Designing a minibinder for a MarR family regulator

The starting design is a 70-residue minibinder that lays its β-strands against a DNA-binding MarR family transcriptional regulator from Hyphomicrobiales. Every structure and every effect on binding described here is computed, not measured.

Target sequence: MIEKAAESEAAKEDWPLLERPGFLARRLHQIHVSLFAERCAEFRITPLQYSLLSALSELGEADQTRLARAVAIDRTTTTGALKRLEVRGLLRRVTSDRDRRSQACRMTPAGAALLAAMEAAARSAHEATVEPLNPEEQATLIGLMKRAVAAHEDRLVSGMPST

Starting binder sequence: MDVKISIEEIKTKDGDIIIVAVEAKSKDEELAKKAAEDITKILEKNGYKLLFFKKHKSDNPAFVLGFKKK

Predicted complex (target, then binder):
């Protein structure tokens, strides 16, 4: 009886914040942002800005809605980051015949040069984020995260305000 | 030479990086490529090591280059 009651109380406390996948993902992301800031400071590019330039490199041309979806960040935050990149000359707006209200973005040659120049530092930040794990554990973690994300892909098309 | 050249120096603790973007003002890819190759020769002669030399797709042909001072 007493041991069963203790197990029940331990079971209620067996779901502490630090064992929850959502919280762990948020904590790991915060760690990554810190490492990115350390290793990429000289480029004056945030992780979001790096993701936006990377997405433009992959897509070639995309409007703000497409980019916000591609980097999984709310539209307001994305708009601000795109403006900062535009002011720095790393991307430019292009007029779209299909949608006069929504201008597309394209990376400039200067943006492409910066993206290429910081690639090693950015890779280092991602590698440092998981470095405490051995190579087999890193591959497993990345594979499992990719599976979990792919299983929920339909939730990513809604343009959620934050993730 | 009808090219647009942009240059940025990035100061790092491990040595300075120079990035260069060369964009043709026409569809003449060889003009932009030759300008980029000439810049590479000049910087390599002056103690810079080439990090990357890439073609960039834009309205006109463009090349992007990176160099390390040390």
């Amino acid at each position: 009886m007493i041991e069963k009651a203790a197990e029940s109380e331990a079971a209620k406390e067996d779901w502490p914040l630090l064992e929850r996948p959502g919280f762990l993902a948020r904590r790991l992301h915060q760690i990554h942002v810190s490492l990115f800031a350390e290793r990429c400071a000289e480029f004056r590019i945030t992780p979001l800005q790096y993701s936006l330039l990377s997405a433009l490199s992959e897509l070639g041309e995309a409007d703000q809605t497409r980019l916000a979806r591609a980097v999984a960040i709310d539209r307001t935050t994305t708009t601000g980051a795109l403006k900062r990149l535009e002011v720095r000359g790393l991307l430019r707006r292009v007029t779209s015949d299909r949608d006069r209200r929504s201008q597309a973005c394209r990376m400039t040659p200067a943006g492409a040069a910066l993206l290429a120049a910081m690639e090693a530092a950015a890779r280092s930040a991602h590698e440092a984020t998981v470095e405490p794990l051995n190579p087999e554990e890193q591959a497993t973690l990345i594979g499992l995260m990719k599976r979990a994300v792919a299983a929920h892909e339909d939730r990513l098309v809604s343009g959620m305000p934050s993730t | 030479m009808d090219v647009k050249i942009s240059i940025e120096e990035i100061k790092t603790k491990d040595g300075d990086i120079i990035i260069v973007a060369v964009e043709a003002k026409s569809k003449d890819e060889e003009l932009a490529k030759k300008a980029a190759e000439d810049i590479t020769k000049i910087l390599e002669k002056n103690g810079y090591k080439l990090l990357f030399f890439k073609k960039h797709k834009s309205d006109n042909p463009a090349f992007v280059l990176g160099f390390k001072k040390k």

The binder's I19, A21, E23, F52, A62 and V64 cover an alanine-rich target helix running from P109 to A117. Binder H56 lies against that helix and hydrogen-bonds to the backbone of target M107, while I10 and T12 meet the target around E42 and F43. Binder E8 forms a salt bridge with target R88, and D59 does so with R92 and R106. All substitutions are in the binder, and each mutant is built on and compared with the incumbent, the best design so far.

1. Is complex formation favoured or disfavoured by E8->N + I19->A + H56->W + L65->Q? Prediction: Favoured, and this mutant becomes the incumbent. The loop tryptophan gives up histidine's hydrogen bond but spreads over target M107, T108, P109 and A112, a patch that plausibly suits a broad ring. N8 trades the R88 salt bridge for contact with target A110, and position 65 stays off the interface. A19 only grazes target A113, and as the pose shifts, binder I10 takes over I19's packing on A113 and L114. No single substitution can be credited.

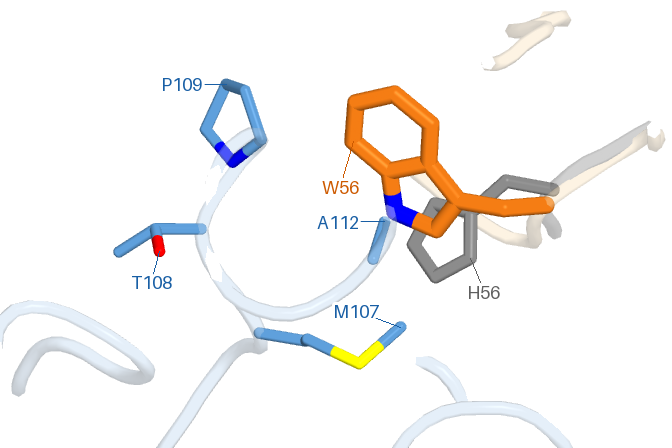
H56->W by target M107, T108, P109 and A112, the old binder overlaid on the new pose; close-ups show old side chains gray, new ones orange and target residues blue. Each close-up shows one of several predicted models, with close polar atoms joined by dashes; the text counts only contacts that most of the models share.

2. Compared with the incumbent, does the L31->V mutant bind better? Prediction: No, binding is on a par, and L31 stays. Neither side chain makes steady target contact from this spot in the binder's first helix, which probably explains the indifference.

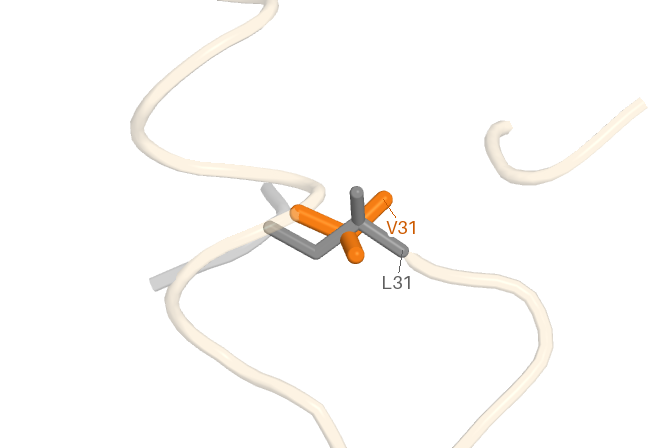
L31->V, with no target residue near enough to draw.

3. Say whether D59->E raises binding. Prediction: It does, and E59 is carried forward. In the incumbent, this loop aspartate pairs with target R106 but sits near the like charge of target E61. Glutamate bridges to R92 instead and rests against R106. Its extra methylene may let the charge reach a partner while escaping the repulsion.

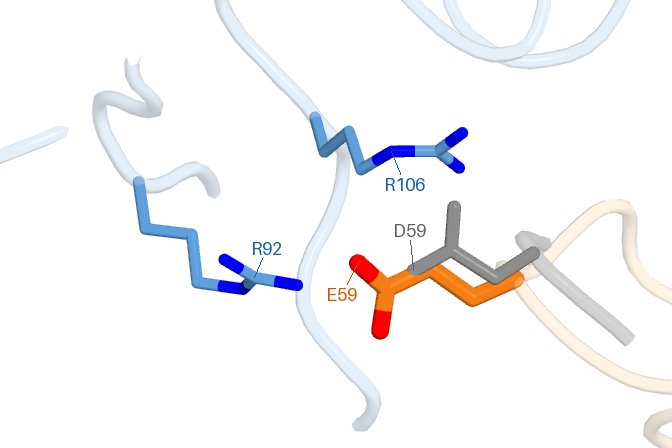
D59->E with target R92 and R106.

4. Does N8->I + K13->N + F52->S + K54->F favour or disfavour complex formation? Prediction: It strongly disfavours it. I8 adds contact with target A113, and N13 keeps the backbone hydrogen bond to target E42. On the third strand, S52 hydrogen-bonds to the backbone of target A116 but no longer covers A117, while F54 exchanges a salt bridge with target E119 for packing on L115 and A116. Losing the ring at 52 or the charge at 54 may outweigh the new contacts.

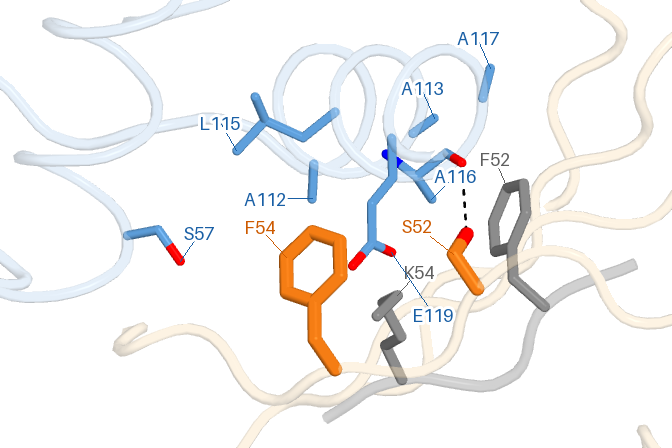
K54->F and F52->S by target L115, A116, A117 and E119.

5. Is binding improved over the incumbent in the I17->D + E23->L + K57->R + V64->P mutant? Prediction: No, it declines sharply, and no reliable pose emerges. In the incumbent, I17 and E23 only brush the target, K57 hydrogen-bonds to the backbone of target E58, and V64 sits on target A112 and A113. Proline lacks the backbone NH used in strand pairing, making P64 a reasonable suspect, though an unproven one.

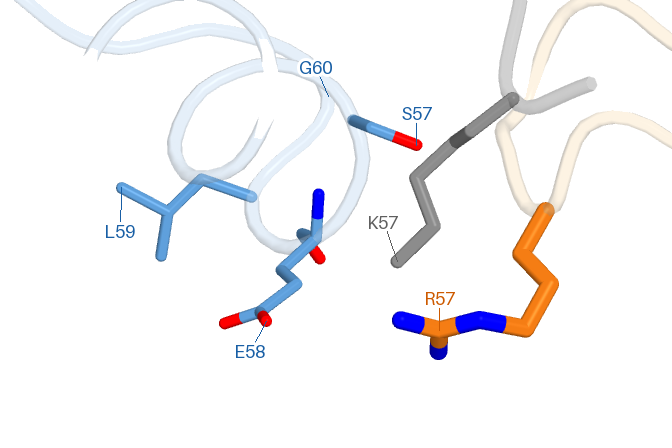
K57->R, overlaid on the incumbent's pose, near target S57, E58, L59 and G60.

6. Say whether K13->R + A19->V + E23->K + K54->L raises binding. Prediction: It doesn't; it lowers it greatly. The mutant cannot be placed with confidence, so only the old contacts offer clues. Leucine cannot replace the salt bridge from K54 to target E119, and valine adds bulk beside target A113. The substitutions at 13, near target E42, and 23, near target P109, may also contribute.

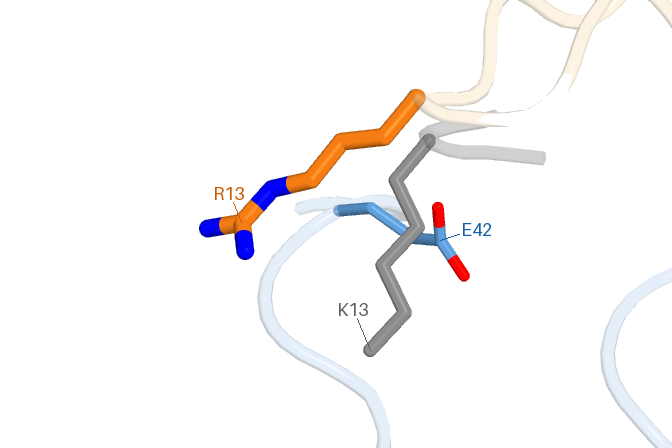
K13->R, overlaid on the incumbent's pose, beside target E42.

7. Is complex formation favoured or disfavoured by F52->Y? Prediction: Strongly disfavoured. Tyrosine keeps phenylalanine's packing on target A116 and A117 and adds a hydrogen bond to the backbone of A113, while binder E59 loses its bridge to target R92. These contacts do not readily explain so large a drop; a hydroxyl may be costly to bury against this nonpolar surface.

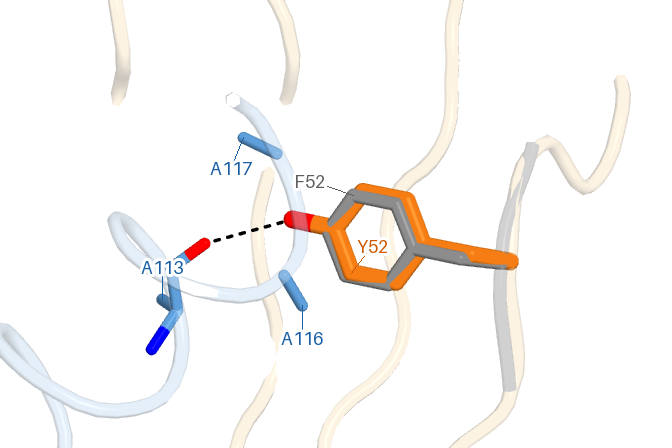
F52->Y against target A113, A116 and A117.

8. Set beside the incumbent, does the A21->W mutant show improved binding? Prediction: No, binding declines steeply. Both side chains reach from the second strand to target P109, but with tryptophan here, binder W56 loses hold of target T108 and P109. The new ring appears to crowd out a useful neighbour.

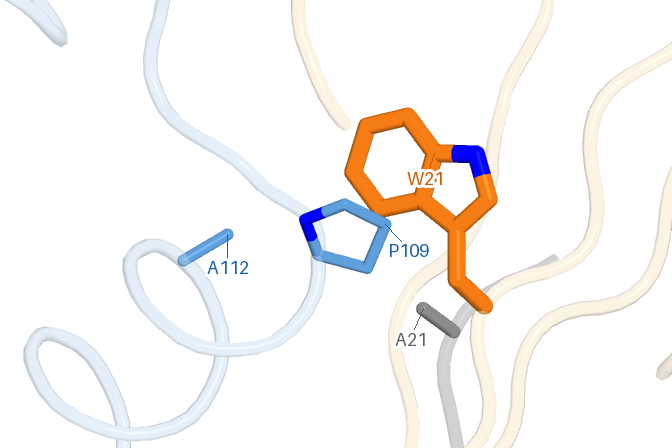
A21->W by target P109 and A112.

9. Say whether N8->H + A19->P + K54->L + W56->D raises binding. Prediction: It doesn't; binding falls a long way, with no dependable pose. Aspartate puts a small charged group where W56 covered target M107 to A112, proline interrupts the second strand, and the K54 salt bridge is removed. Any of these could be responsible, as could histidine beside target A110.

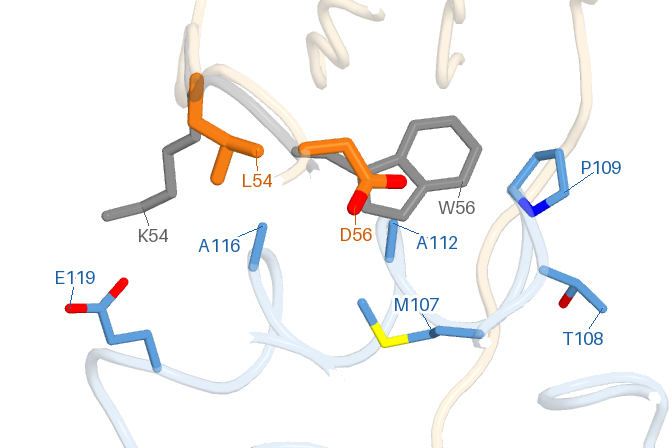
W56->D and K54->L, overlaid on the incumbent's pose, by target M107, T108, P109, A112, A116 and E119.

10. Is the complex favoured or disfavoured by A21->E + F52->S + K57->L + S58->D? Prediction: Heavily disfavoured, and the binder's placement is uncertain. Glutamate brings bulk and charge to the spot against target P109, and serine removes the ring over target A116 and A117. The loop changes too, where K57 met target E58 and G60 and S58 skimmed target R106. The effects cannot be separated.

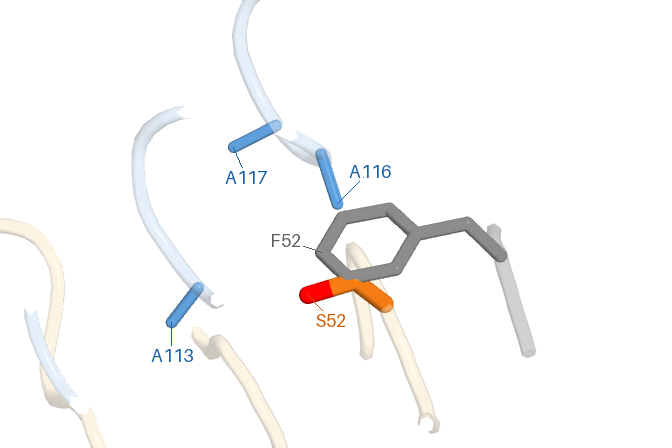
F52->S by target A113, A116 and A117.

11. Does the W56->Q mutant improve on the incumbent's binding? Prediction: No, binding declines severely, and no trustworthy pose remains. This lone substitution shows how much the incumbent depends on its tryptophan. A flexible, polar glutamine presumably cannot reproduce the wide, flat contact with target M107, T108, P109 and A112.

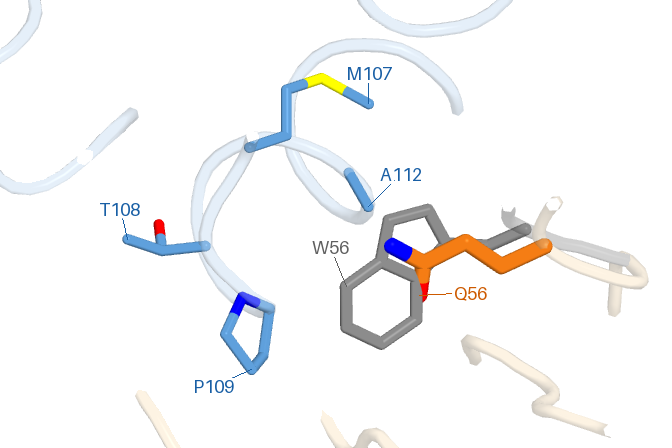
W56->Q, overlaid on the incumbent's pose, by target M107, T108, P109 and A112.

12. Say whether S6->T + E23->D + F52->L + E59->D raises binding. Prediction: It doesn't; it lowers it markedly. The pose shifts, and T6, D23 and D59 all lack steady target contact, so the bridge to target R92 is gone. L52 sits on target A112 and A116 rather than A116 and A117, and binder D14 approaches the like charge of target E42. The decline fits the earlier preference for glutamate at 59, but may have several causes.

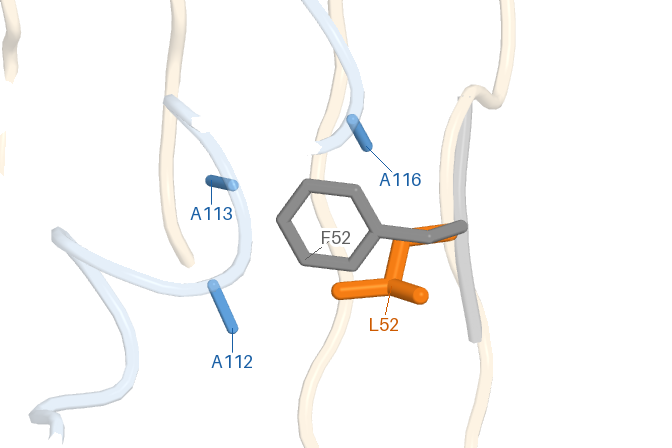
F52->L by target A112, A113 and A116, the old binder overlaid on the new pose.

13. Does N8->M + I10->V + W56->L + V64->T favour or disfavour complex formation? Prediction: It strongly disfavours it, leaving no credible pose. Valine shortens the side chain touching target F43, A113 and L114, threonine brings a hydroxyl to target A112 and A113, and methionine lengthens the residue by target A110. Leucine is nonpolar but much smaller than W56, whose loss may be enough to explain the result.

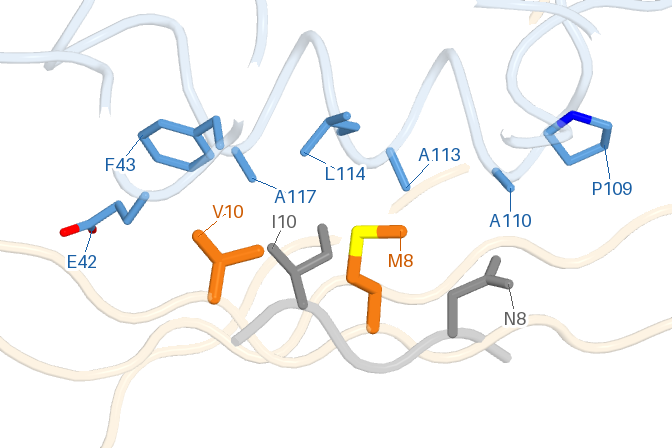
I10->V and N8->M by target F43, A110, A113 and L114.

14. Compared with the incumbent, has the V64->Y mutant improved binding? Prediction: No, binding drops substantially, and the complex cannot be modelled with confidence. V64 points from the fourth strand onto target A112 and A113. Such small side chains let the sheet come close to the helix, probably leaving no room for tyrosine.

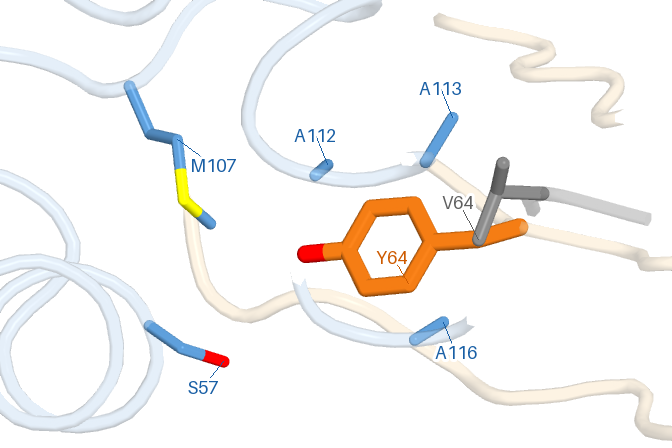
V64->Y by target M107, A112, A113 and A116.

15. Say whether T12->N raises binding. Prediction: It does, and this mutant becomes the incumbent. The loop threonine rested on target F43, whereas asparagine lies against target E42 and hydrogen-bonds to it, an amide being a good partner for an acidic residue. The pose shifts: binder I18 now covers target E42 and F43, I10 moves to target A110, and S6 and N8 lose their contacts. The gain may reflect both the new bond and the repacking.

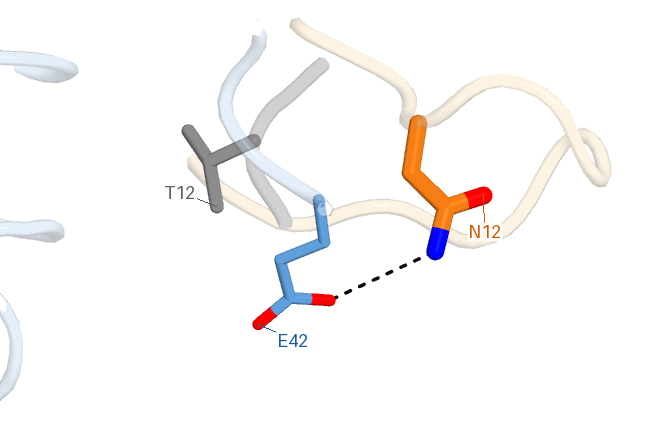
T12->N beside target E42, the old binder overlaid on the new pose.

16. Is complex formation favoured or disfavoured by S6->T + I18->V + L51->K + W56->F? Prediction: Strongly disfavoured, with no convincing pose. Position 6 has no steady contact in the incumbent, and valine trims the side chain on target E42 and F43. Likelier causes are the charge replacing L51 on target A116 and A117, and the smaller ring at 56 over target T108, P109 and A112.

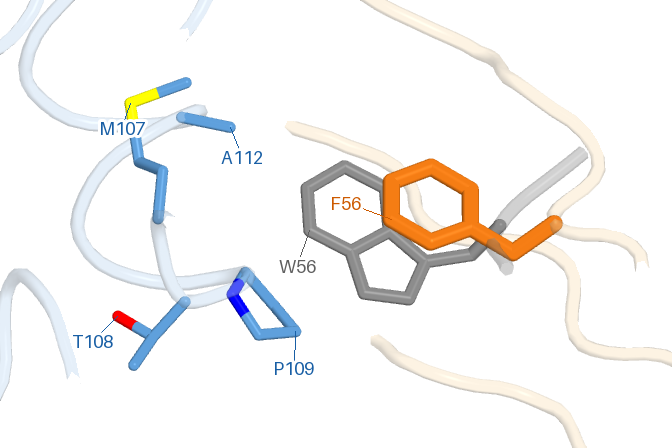
W56->F, overlaid on the incumbent's pose, by target M107, T108, P109 and A112.

17. Is binding better than the incumbent's in the I10->F mutant? Prediction: No, binding declines. Phenylalanine keeps the first strand's contact with target A110 and also reaches L90 and L114. However, binder A21 leaves target P109, and A19 slides from target A113 to L114. The added bulk may unsettle the close fit of the neighbouring strand.

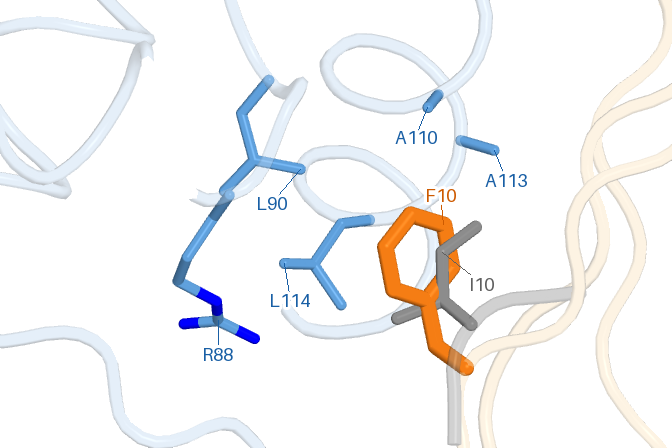
I10->F among target R88, L90, A110, A113 and L114.

18. Say whether I18->V raises binding. Prediction: It doesn't; binding is flat, and I18 stays. Valine still lies on target E42 and F43, and binder A19 gains contact with target L114. Isoleucine's extra carbon seems dispensable, which suggests that the other substitutions account for the fall in mutant 16.

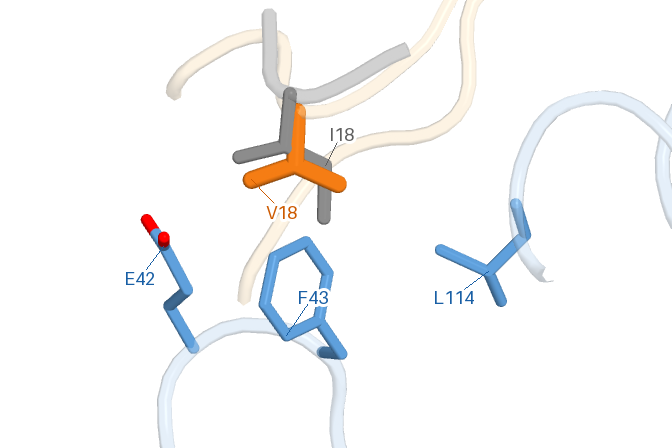
I18->V by target E42, F43 and L114.

The best design overall is mutant 15, which carries E8->N + T12->N + I19->A + H56->W + D59->E + L65->Q. It has a confidently modelled interface and is predicted to bind far better than the starting design.

Final binder sequence: MDVKISINEIKNKDGDIIAVAVEAKSKDEELAKKAAEDITKILEKNGYKLLFFKKWKSENPAFVQGFKKK

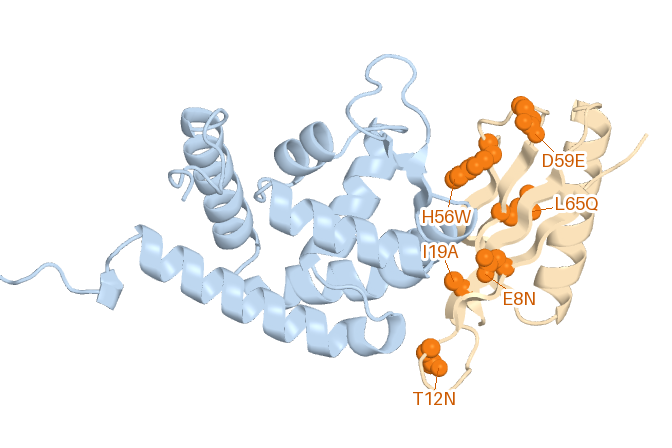
The whole final complex, with the target pale blue, the binder pale orange and side chains that differ from the start as orange spheres.

Against this target, the predictions favour a close, mostly nonpolar fit along the helix from P109 to A117. They favour tryptophan at binder position 56, over target T108, P109 and A112, and phenylalanine at 52, over A112, A113 and A116, with L51 alongside on A116 and A117. Compact side chains suit the rest of that face: alanine at 19 and 21, valine at 64 and isoleucine at 10. At target E42 and F43, the preference is for a hydrogen-bonding asparagine at binder position 12 and either isoleucine or valine at 18. Glutamate at 59 helps when introduced, although its salt bridge is not evident in the final pose, where binder K57 sits near the like charge of target R106.

The predictions argue against large aromatics at binder positions 10, 21 and 64, a hydroxyl on the ring at 52, and giving up the tryptophan at 56. Strand prolines and new charges facing the target's nonpolar patch also look risky, though they appear only alongside other substitutions.